The target was an SRPBCC domain-containing protein from Pontibacter, and the binder was a 76-residue minibinder examined as a ranked series of variants.

Target sequence: MQQKLIVTDQIKITAPAEKVWEVLTNPFYMRQWEEMPENFGDAHLQPGSIIEWEGFSRLTVTDFEPGKKLVLDVYLPTVELAPAAYDVSYLFELDEKDGSTQLNLTIGDFAPLPNAQGYYDMSVTFAANVTQKIKSLAEAIV

Starting binder sequence: SFGSREYTYYVLGVHWVYDAIEKLKTAGGEEREKLLADLRSVVRNAKAFLKEYPKSQYVEEVKEALAEGERVLAEN

Backbone model:
């Protein structure tokens, strides 16, 4: 497979990056844009934090630059591939200018997965929905 | 109410089962093997859905798709 399947989405948020970062990493806000597992708790995300939906996926925080960059690596137990055979992540990037923040969300690469188009299509919808919700939440803090 | 993760796995475990089954009717060779791998993945998503979301509004749809997907896998 040479062709990549990567979702990209971006949104301008009228709030400082610190507020957007709080929405991305505080479970109080995360539960409002993502369904969190019941046993996740209330601690902010940290490097190495794990979010696991039993039997579906496990996200691991593998890059963590407060106010700038968050990477969650994806493990998919329902996929008939060794984890090393794919490299799927959620990449959140924040760029603040003049009190507003550009959020870029990148999800993928789905190309190596079985049913790759299914994962891609649902991630397009996910990205559109969550970026809007993250924007709304962050702007409400200000 | 609607959870984005719940809905995602419902779609991955339901809608893609029927798509794969339809394509298998005419597939051969390597295309057939790829579709069978896709179907096994989708069936696993359906099983995981039922375990994680046993009270979901989608449970009956997912059960029906799972049964059909497993039937087709057993025949192929």
């Amino acid at each position: 497979m040479q062709q990549k399947l990567i979702v990209t989405d971006q949104i301008k948020i009228t709030a400082p990056a610190e507020k957007v970062w709080e929405v991305l990493t505080n479970p109080f806000y995360m539960r409002q844009w993502e369904e969190m597992p019941e046993n996740f708790g209330d601690a902010h995300l940290q490097p190495g934090s794990i979010i696991e939906w039993e039997g579906f996926s496990r996200l691991t925080v593998t890059d963590f630059e407060p106010g700038k960059k968050l990477v969650l690596d994806v493990y998919l137990p329902t996929v008939e591939l060794a984890p090393a055979a794919y490299d799927v992540s959620y990449l959140f990037e924040l760029d603040e200018k003049d009190g507003s923040t550009q959020l870029n969300l990148t999800i993928g690469d789905f190309a190596p997965l079985p049913n790759a188009q299914g994962y891609y299509d649902m991630s397009v919808t996910f990205a559109a929905n969550v970026t809007q919700k993250i924007k709304s939440l962050a702007e409400a803090i200000v | 109410s609607f959870g984005s993760r719940e809905y995602t796995y419902y779609v991955l475990g339901v809608h893609w089962v029927y798509d794969a089954i339809e394509k298998l009717k005419t597939a051969g060779g390597e295309e057939r093997e790829k579709l069978l791998a896709d179907l096994r993945s989708v069936v696993r998503n359906a099983k995981a859905f039922l375990k994680e979301y046993p009270k979901s509004q989608y449970v009956e749809e997912v059960k029906e798709a799972l049964a059909e997907g497993e039937r087709v896998l057993a025949e192929n």

The site on the target combined a helical patch (G118, Y119 and M122), strand residues W53, F56 and S57, and loops bearing E34, E35, E54, G55, P77 to E80, P114 and N115. The binder faced it with its first two helices and the loop that follows them. All structures and effects described here came from computation, and none was confirmed by experiment. Each step was made on the best design up to that point, termed the reference, and was judged against it.

## Step 1: Y53D

Y53D was predicted to impair binding. In the loop after helix 2, binder Y53 had hydrogen-bonded to target E35 and rested against target F56. The variant could not be placed reliably, but aspartate would remove the ring and bring a negative charge near E35, either of which could explain the result. Tyrosine was retained.

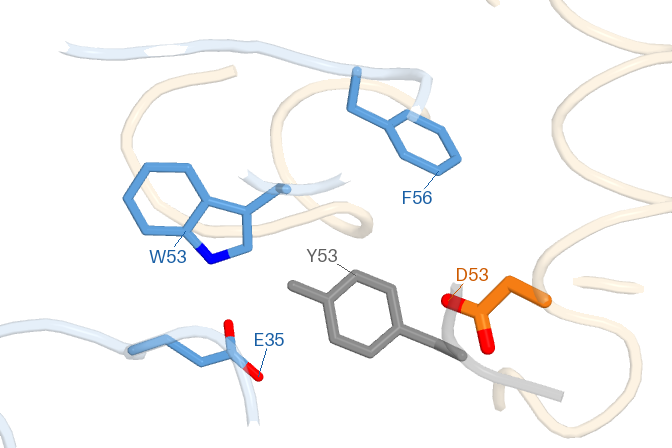
Y53D beside target E35, W53 and F56, with the old side chain in gray, the new one in orange and target residues in blue. Throughout, dashed lines are the polar contacts of just the one model drawn; a bond that most other predictions lack is treated as absent in the text.

## Step 2: S4E

The substitution S4E was predicted to be tolerated. Serine and glutamate at this helix 1 position both only grazed target E35, which suggests that the added charge was too peripheral to matter. Binder F2 gained contacts with target W33 and E34 without evident benefit, and the reference was unchanged.

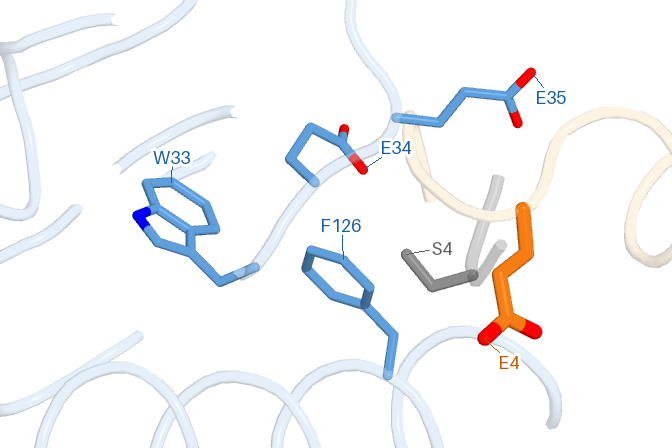
S4E with target W33, E34, E35 and F126.

## Step 3: Y9L

For Y9L, the predicted effect was negative. Binder Y9, in helix 1, had lain against target F56, and no dependable arrangement emerged with leucine. Although also hydrophobic, leucine is shorter and lacks a flat ring, so it probably matched the phenylalanine less well. It was not adopted.

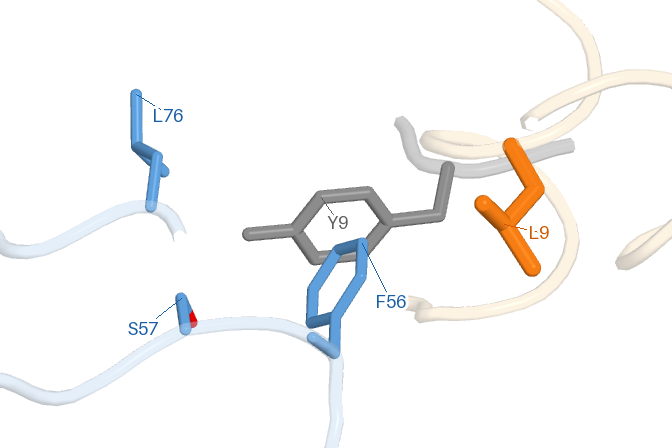
Y9L near target F56, S57 and L76.

## Step 4: R40Q/R44Q

The pair R40Q/R44Q was predicted to be damaging and was set aside. Both helix 2 arginines had formed salt bridges with target E80, and R44 also touched target T78. The variant's position was uncertain. Glutamine can form hydrogen bonds but carries no charge, making lost attraction to E80 a likely cause, though neither substitution could be blamed individually.

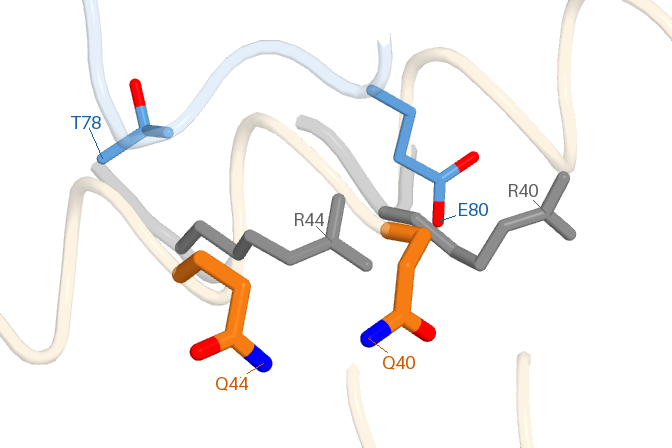
R40Q/R44Q laid onto the earlier design's pose, with target T78 and E80.

## Step 5: D38N

D38N was predicted to impair binding. From helix 2, binder D38 had contacted target P114 and hydrogen-bonded to the backbone of target N115. Asparagine is similar in size, so the charge or hydrogen-bonding pattern of aspartate may have mattered, but there was no trustworthy model of the variant complex to show this. Aspartate stayed.

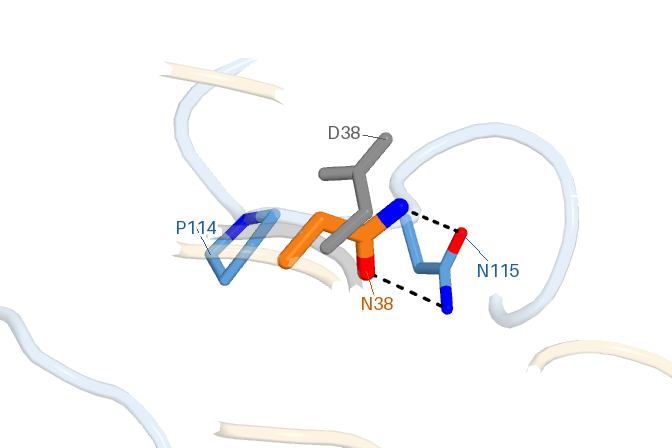
D38N next to target P114 and N115.

## Step 6: Y7F

A negative effect was predicted for Y7F, which was not kept. Binder Y7, in helix 1, had leaned on target M122, whereas the variant had no well-defined placement. Phenylalanine preserves the ring and lacks only the hydroxyl, so the original contact did not explain the loss.

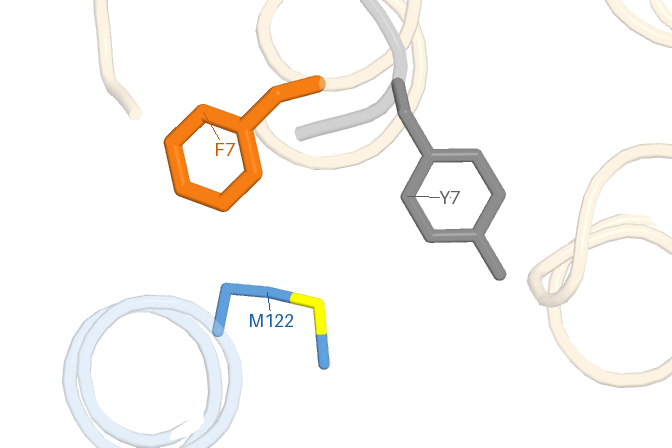
Y7F alongside target M122.

## Step 7: Y9W

Y9W was predicted to be tolerated. Tryptophan kept the helix 1 contact with target F56 and extended it to G55, while binder W16 reached target D121 and binder D38 met target N115. Taken with Y9L, this suggested that an aromatic ring suited position 9 but that a larger one added little. The starting design remained the reference.

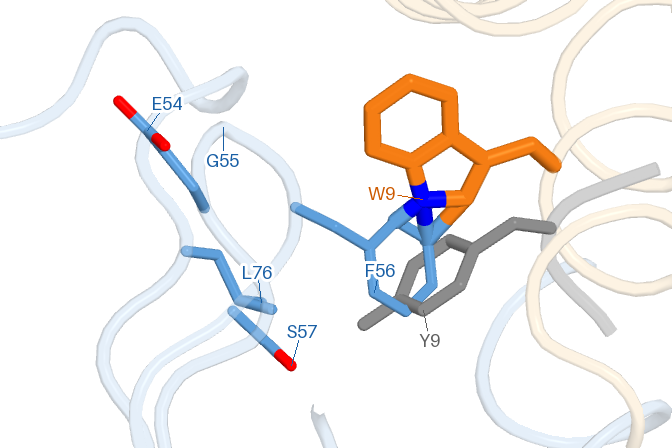
Y9W among target E54, G55, F56, S57 and L76.

## Step 8: L12M

L12M was predicted to improve binding greatly. Leucine in helix 1 had contacted target G118, Y119 and M122, of which methionine kept Y119 and M122. Binder W16 now also lay against those residues, and binder S41 gained a hydrogen bond to the backbone of target T78. The flexible, unbranched methionine may have let both binder helices settle more favorably on the target. This variant became the reference.

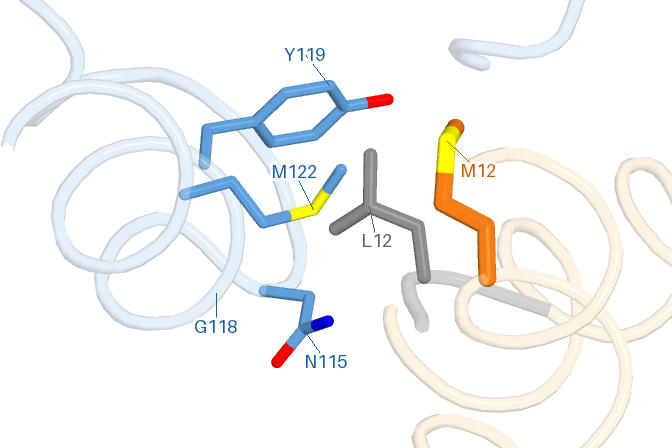
L12M with target N115, G118, Y119 and M122.

## Step 9: S41M

The predicted effect of S41M was strongly negative. Binder S41, in helix 2, had sat between two target loops, bonding to the T78 backbone and touching P114. Methionine lacks the hydroxyl and was probably too bulky for that space, although the variant gave no reliable complex to inspect. Serine was retained.

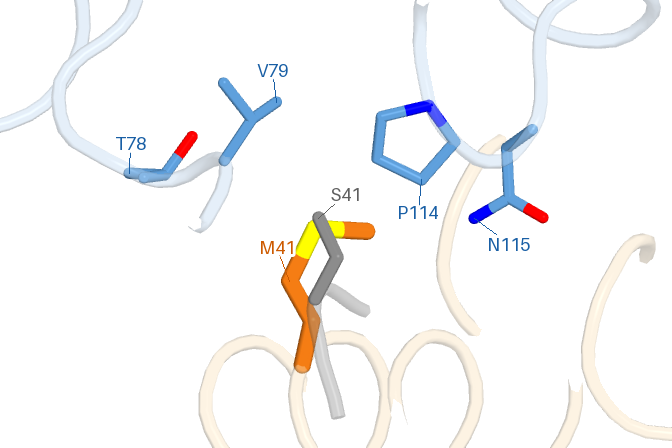
S41M near target T78, V79, P114 and N115.

## Step 10: R40V/F49M

Together, R40V/F49M were predicted to be highly damaging and were not carried forward. In helix 2, R40 had formed a salt bridge with target E80, while F49 only brushed target F56. The variant's binding mode was unresolved. Loss of the charge pair would agree with step 4, but an effect of F49M, perhaps on the binder's own packing, could not be excluded.

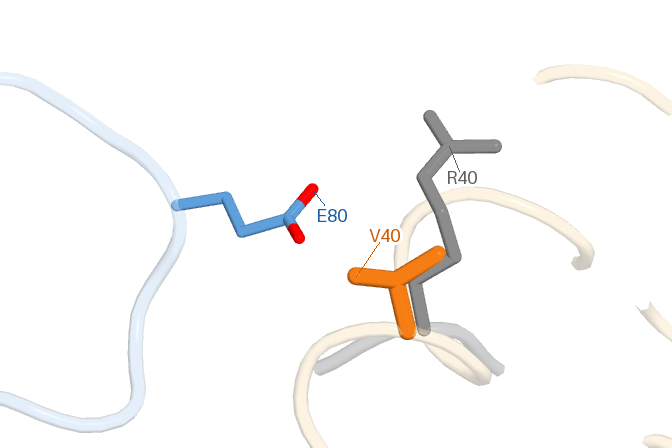
R40V laid onto the earlier design's pose, with target E80.

## Step 11: M12A

M12A was predicted to impair binding severely. Binder M12 had covered target Y119 and M122, which the single methyl group of alanine presumably could not reach from helix 1, and no credible placement was obtained. Given that leucine had also ranked well below methionine, both length and shape appeared to matter. Methionine stayed.

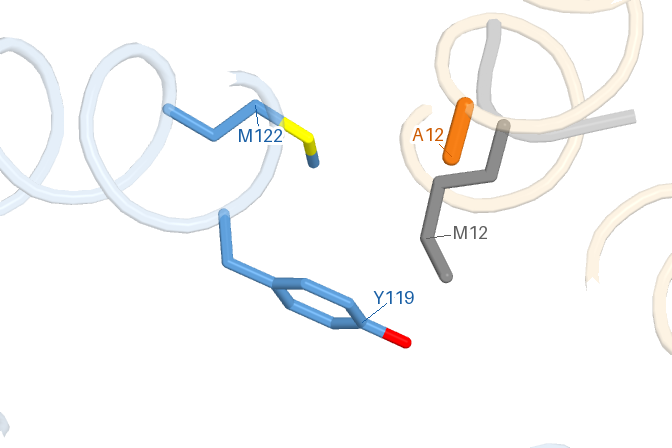
M12A superimposed on the earlier design's pose, with target Y119 and M122.

## Step 12: W16L

A large negative effect was predicted for W16L. From helix 1, the binder's tryptophan had spread across target N115, G118, Y119 and M122. Glycine leaves the surface of a helix open to a broad, flat ring, and leucine probably could not cover the same area. The variant could not be positioned with confidence and was dropped.

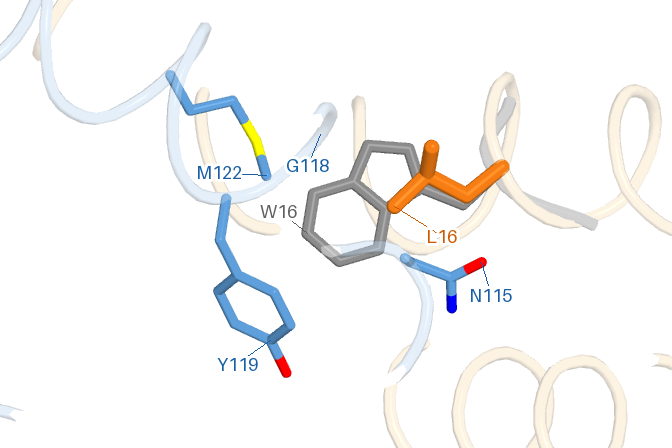
W16L facing target N115, G118, Y119 and M122.

## Step 13: A48V/E52H

The helix 2 pair A48V/E52H was predicted to be advantageous. Alanine had touched target F56, and valine reached G55 as well. Binder E52 had contacted target E54 and F56, placing two negative charges close together; histidine kept these contacts and hydrogen-bonded to the E54 backbone. Elsewhere, binder R40 gained packing against target E80, binder S41 bonded to the E80 backbone, and binder Y53 regained contact with target F56.

Fuller packing and relief of repulsion were both plausible causes, since neither substitution was tried alone. Both entered the reference.

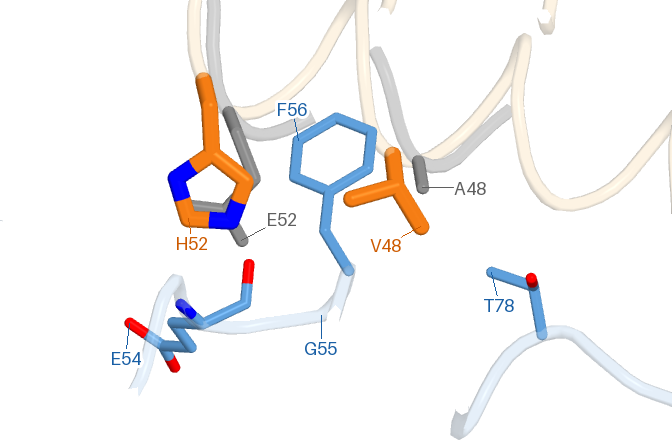
A48V/E52H with target E54, G55, F56 and T78.

## Step 14: R44Y

For R44Y, the predicted effect was neutral. The helix 2 arginine had contacted target T78, bonded to its backbone and paired with target E80, whereas tyrosine lay against target P77 and T78. Binder D38 gained contacts with target N115, and binder N45 exchanged its hydrogen bond to T78 for contact with target F56. The E80 contacts added in step 13 were lost. Gains and losses apparently balanced, and arginine was kept.

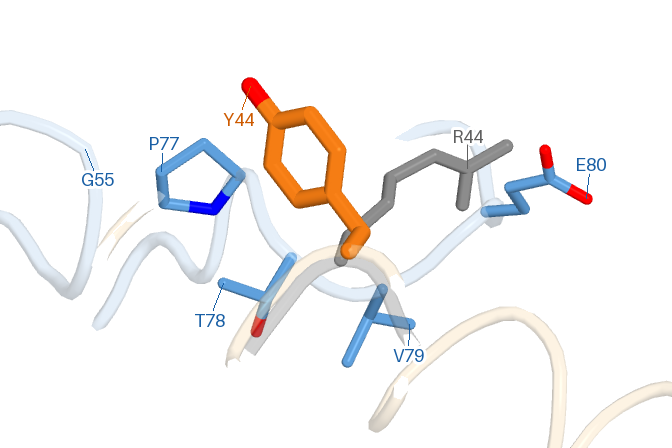
R44Y beside target G55, P77, T78, V79 and E80.

## Step 15: V42A

V42A was predicted to improve binding. In the reference, this helix 2 valine had no consistent contact with the target, and alanine only skimmed target N115. However, binder D38 now packed against N115 and bonded to it through its own backbone, while binder S41 lost its bond to the target E80 backbone. The smaller side chain may have given the N115 loop room to approach. The variant became the reference.

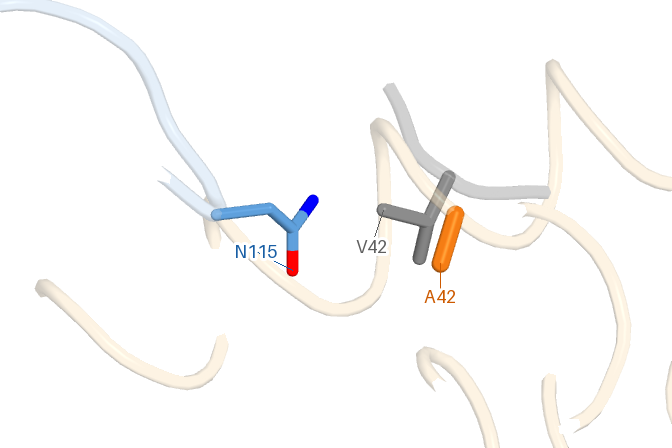
V42A next to target N115.

## Step 16: W16Y/H52R

W16Y/H52R was predicted to be damaging. In helix 1, tyrosine still touched target N115 and G118 and added a bond to the G118 backbone, but no longer reached Y119 or M122. In helix 2, arginine retained target F56 but lost histidine's packing and hydrogen bond with E54. Binder M12 shifted from target M122 to G118, binder Y7 met M122, and binder Y9 bonded to target S57.

The new contacts seemingly failed to offset those lost, although the two substitutions could not be separated. Neither was adopted.

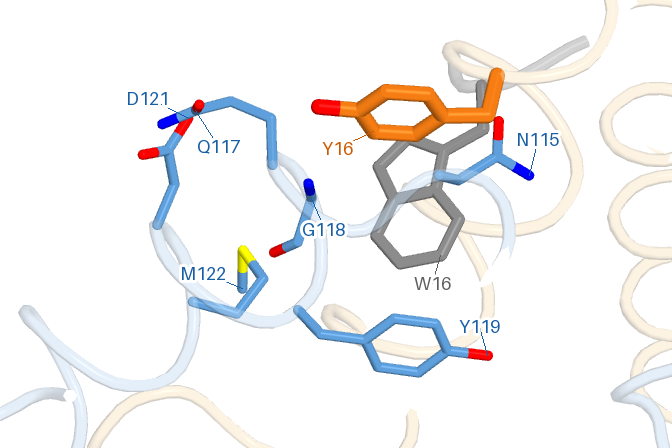
W16Y with target N115, Q117, G118, Y119, D121 and M122.

## Step 17: F2H

F2H was predicted to be tolerated. Neither phenylalanine nor histidine, near the start of helix 1, engaged the target consistently, which probably explained the lack of effect. The reference was left as it was.

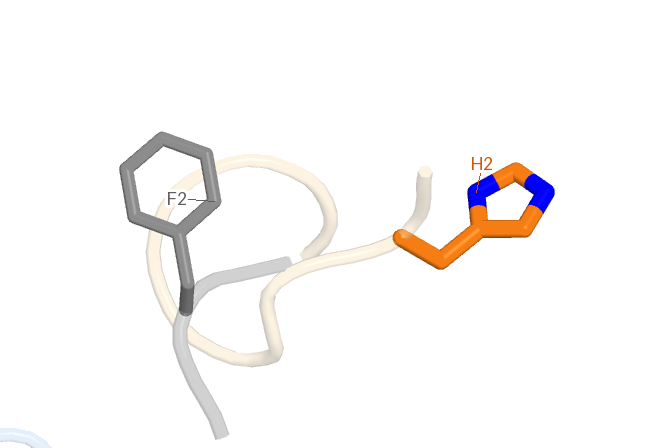
F2H with the old binder laid onto the new pose and no target residue close enough to be drawn.

## The final design and the target's preferences

The best design was the variant from step 15, carrying L12M/V42A/A48V/E52H. It was predicted to bind far better than the starting design, and its interface was modelled with confidence.

Final binder sequence: SFGSREYTYYVMGVHWVYDAIEKLKTAGGEEREKLLADLRSAVRNAKVFLKHYPKSQYVEEVKEALAEGERVLAEN

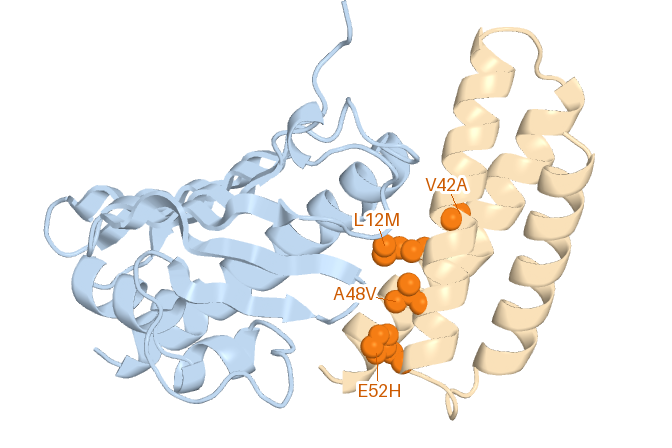
The final complex, with the target in pale blue, the binder in pale orange and side chains that differ from the start as orange spheres.

On binder helix 1, the predictions favored a long, flexible methionine at position 12 and a broad tryptophan at 16 against target Y119 and M122, together with an aromatic ring at 9 against target F56. Binder R5 paired with target E34 and binder T8 touched M122, but neither was varied.

On helix 2 and the following loop, they favored aspartate at 38 and small side chains at 41 and 42, serine and alanine, beside target P114 and N115. Binder R40 and R44 supplied positive charge toward target E80, although tyrosine was tolerated at 44, and binder N45 hydrogen-bonded to target T78. Around target E54 and F56, the preferred combination was a compact hydrophobic valine at 48 and a hydrogen-bonding histidine at 52, with tyrosine retained at 53.

The predictions argued against shrinking binder positions 12 or 16, losing the ring at 9 or the hydroxyl at 7, adding bulk at 41, neutralizing both arginines facing target E80, and placing acidic side chains at 52 or 53 beside the target's glutamates.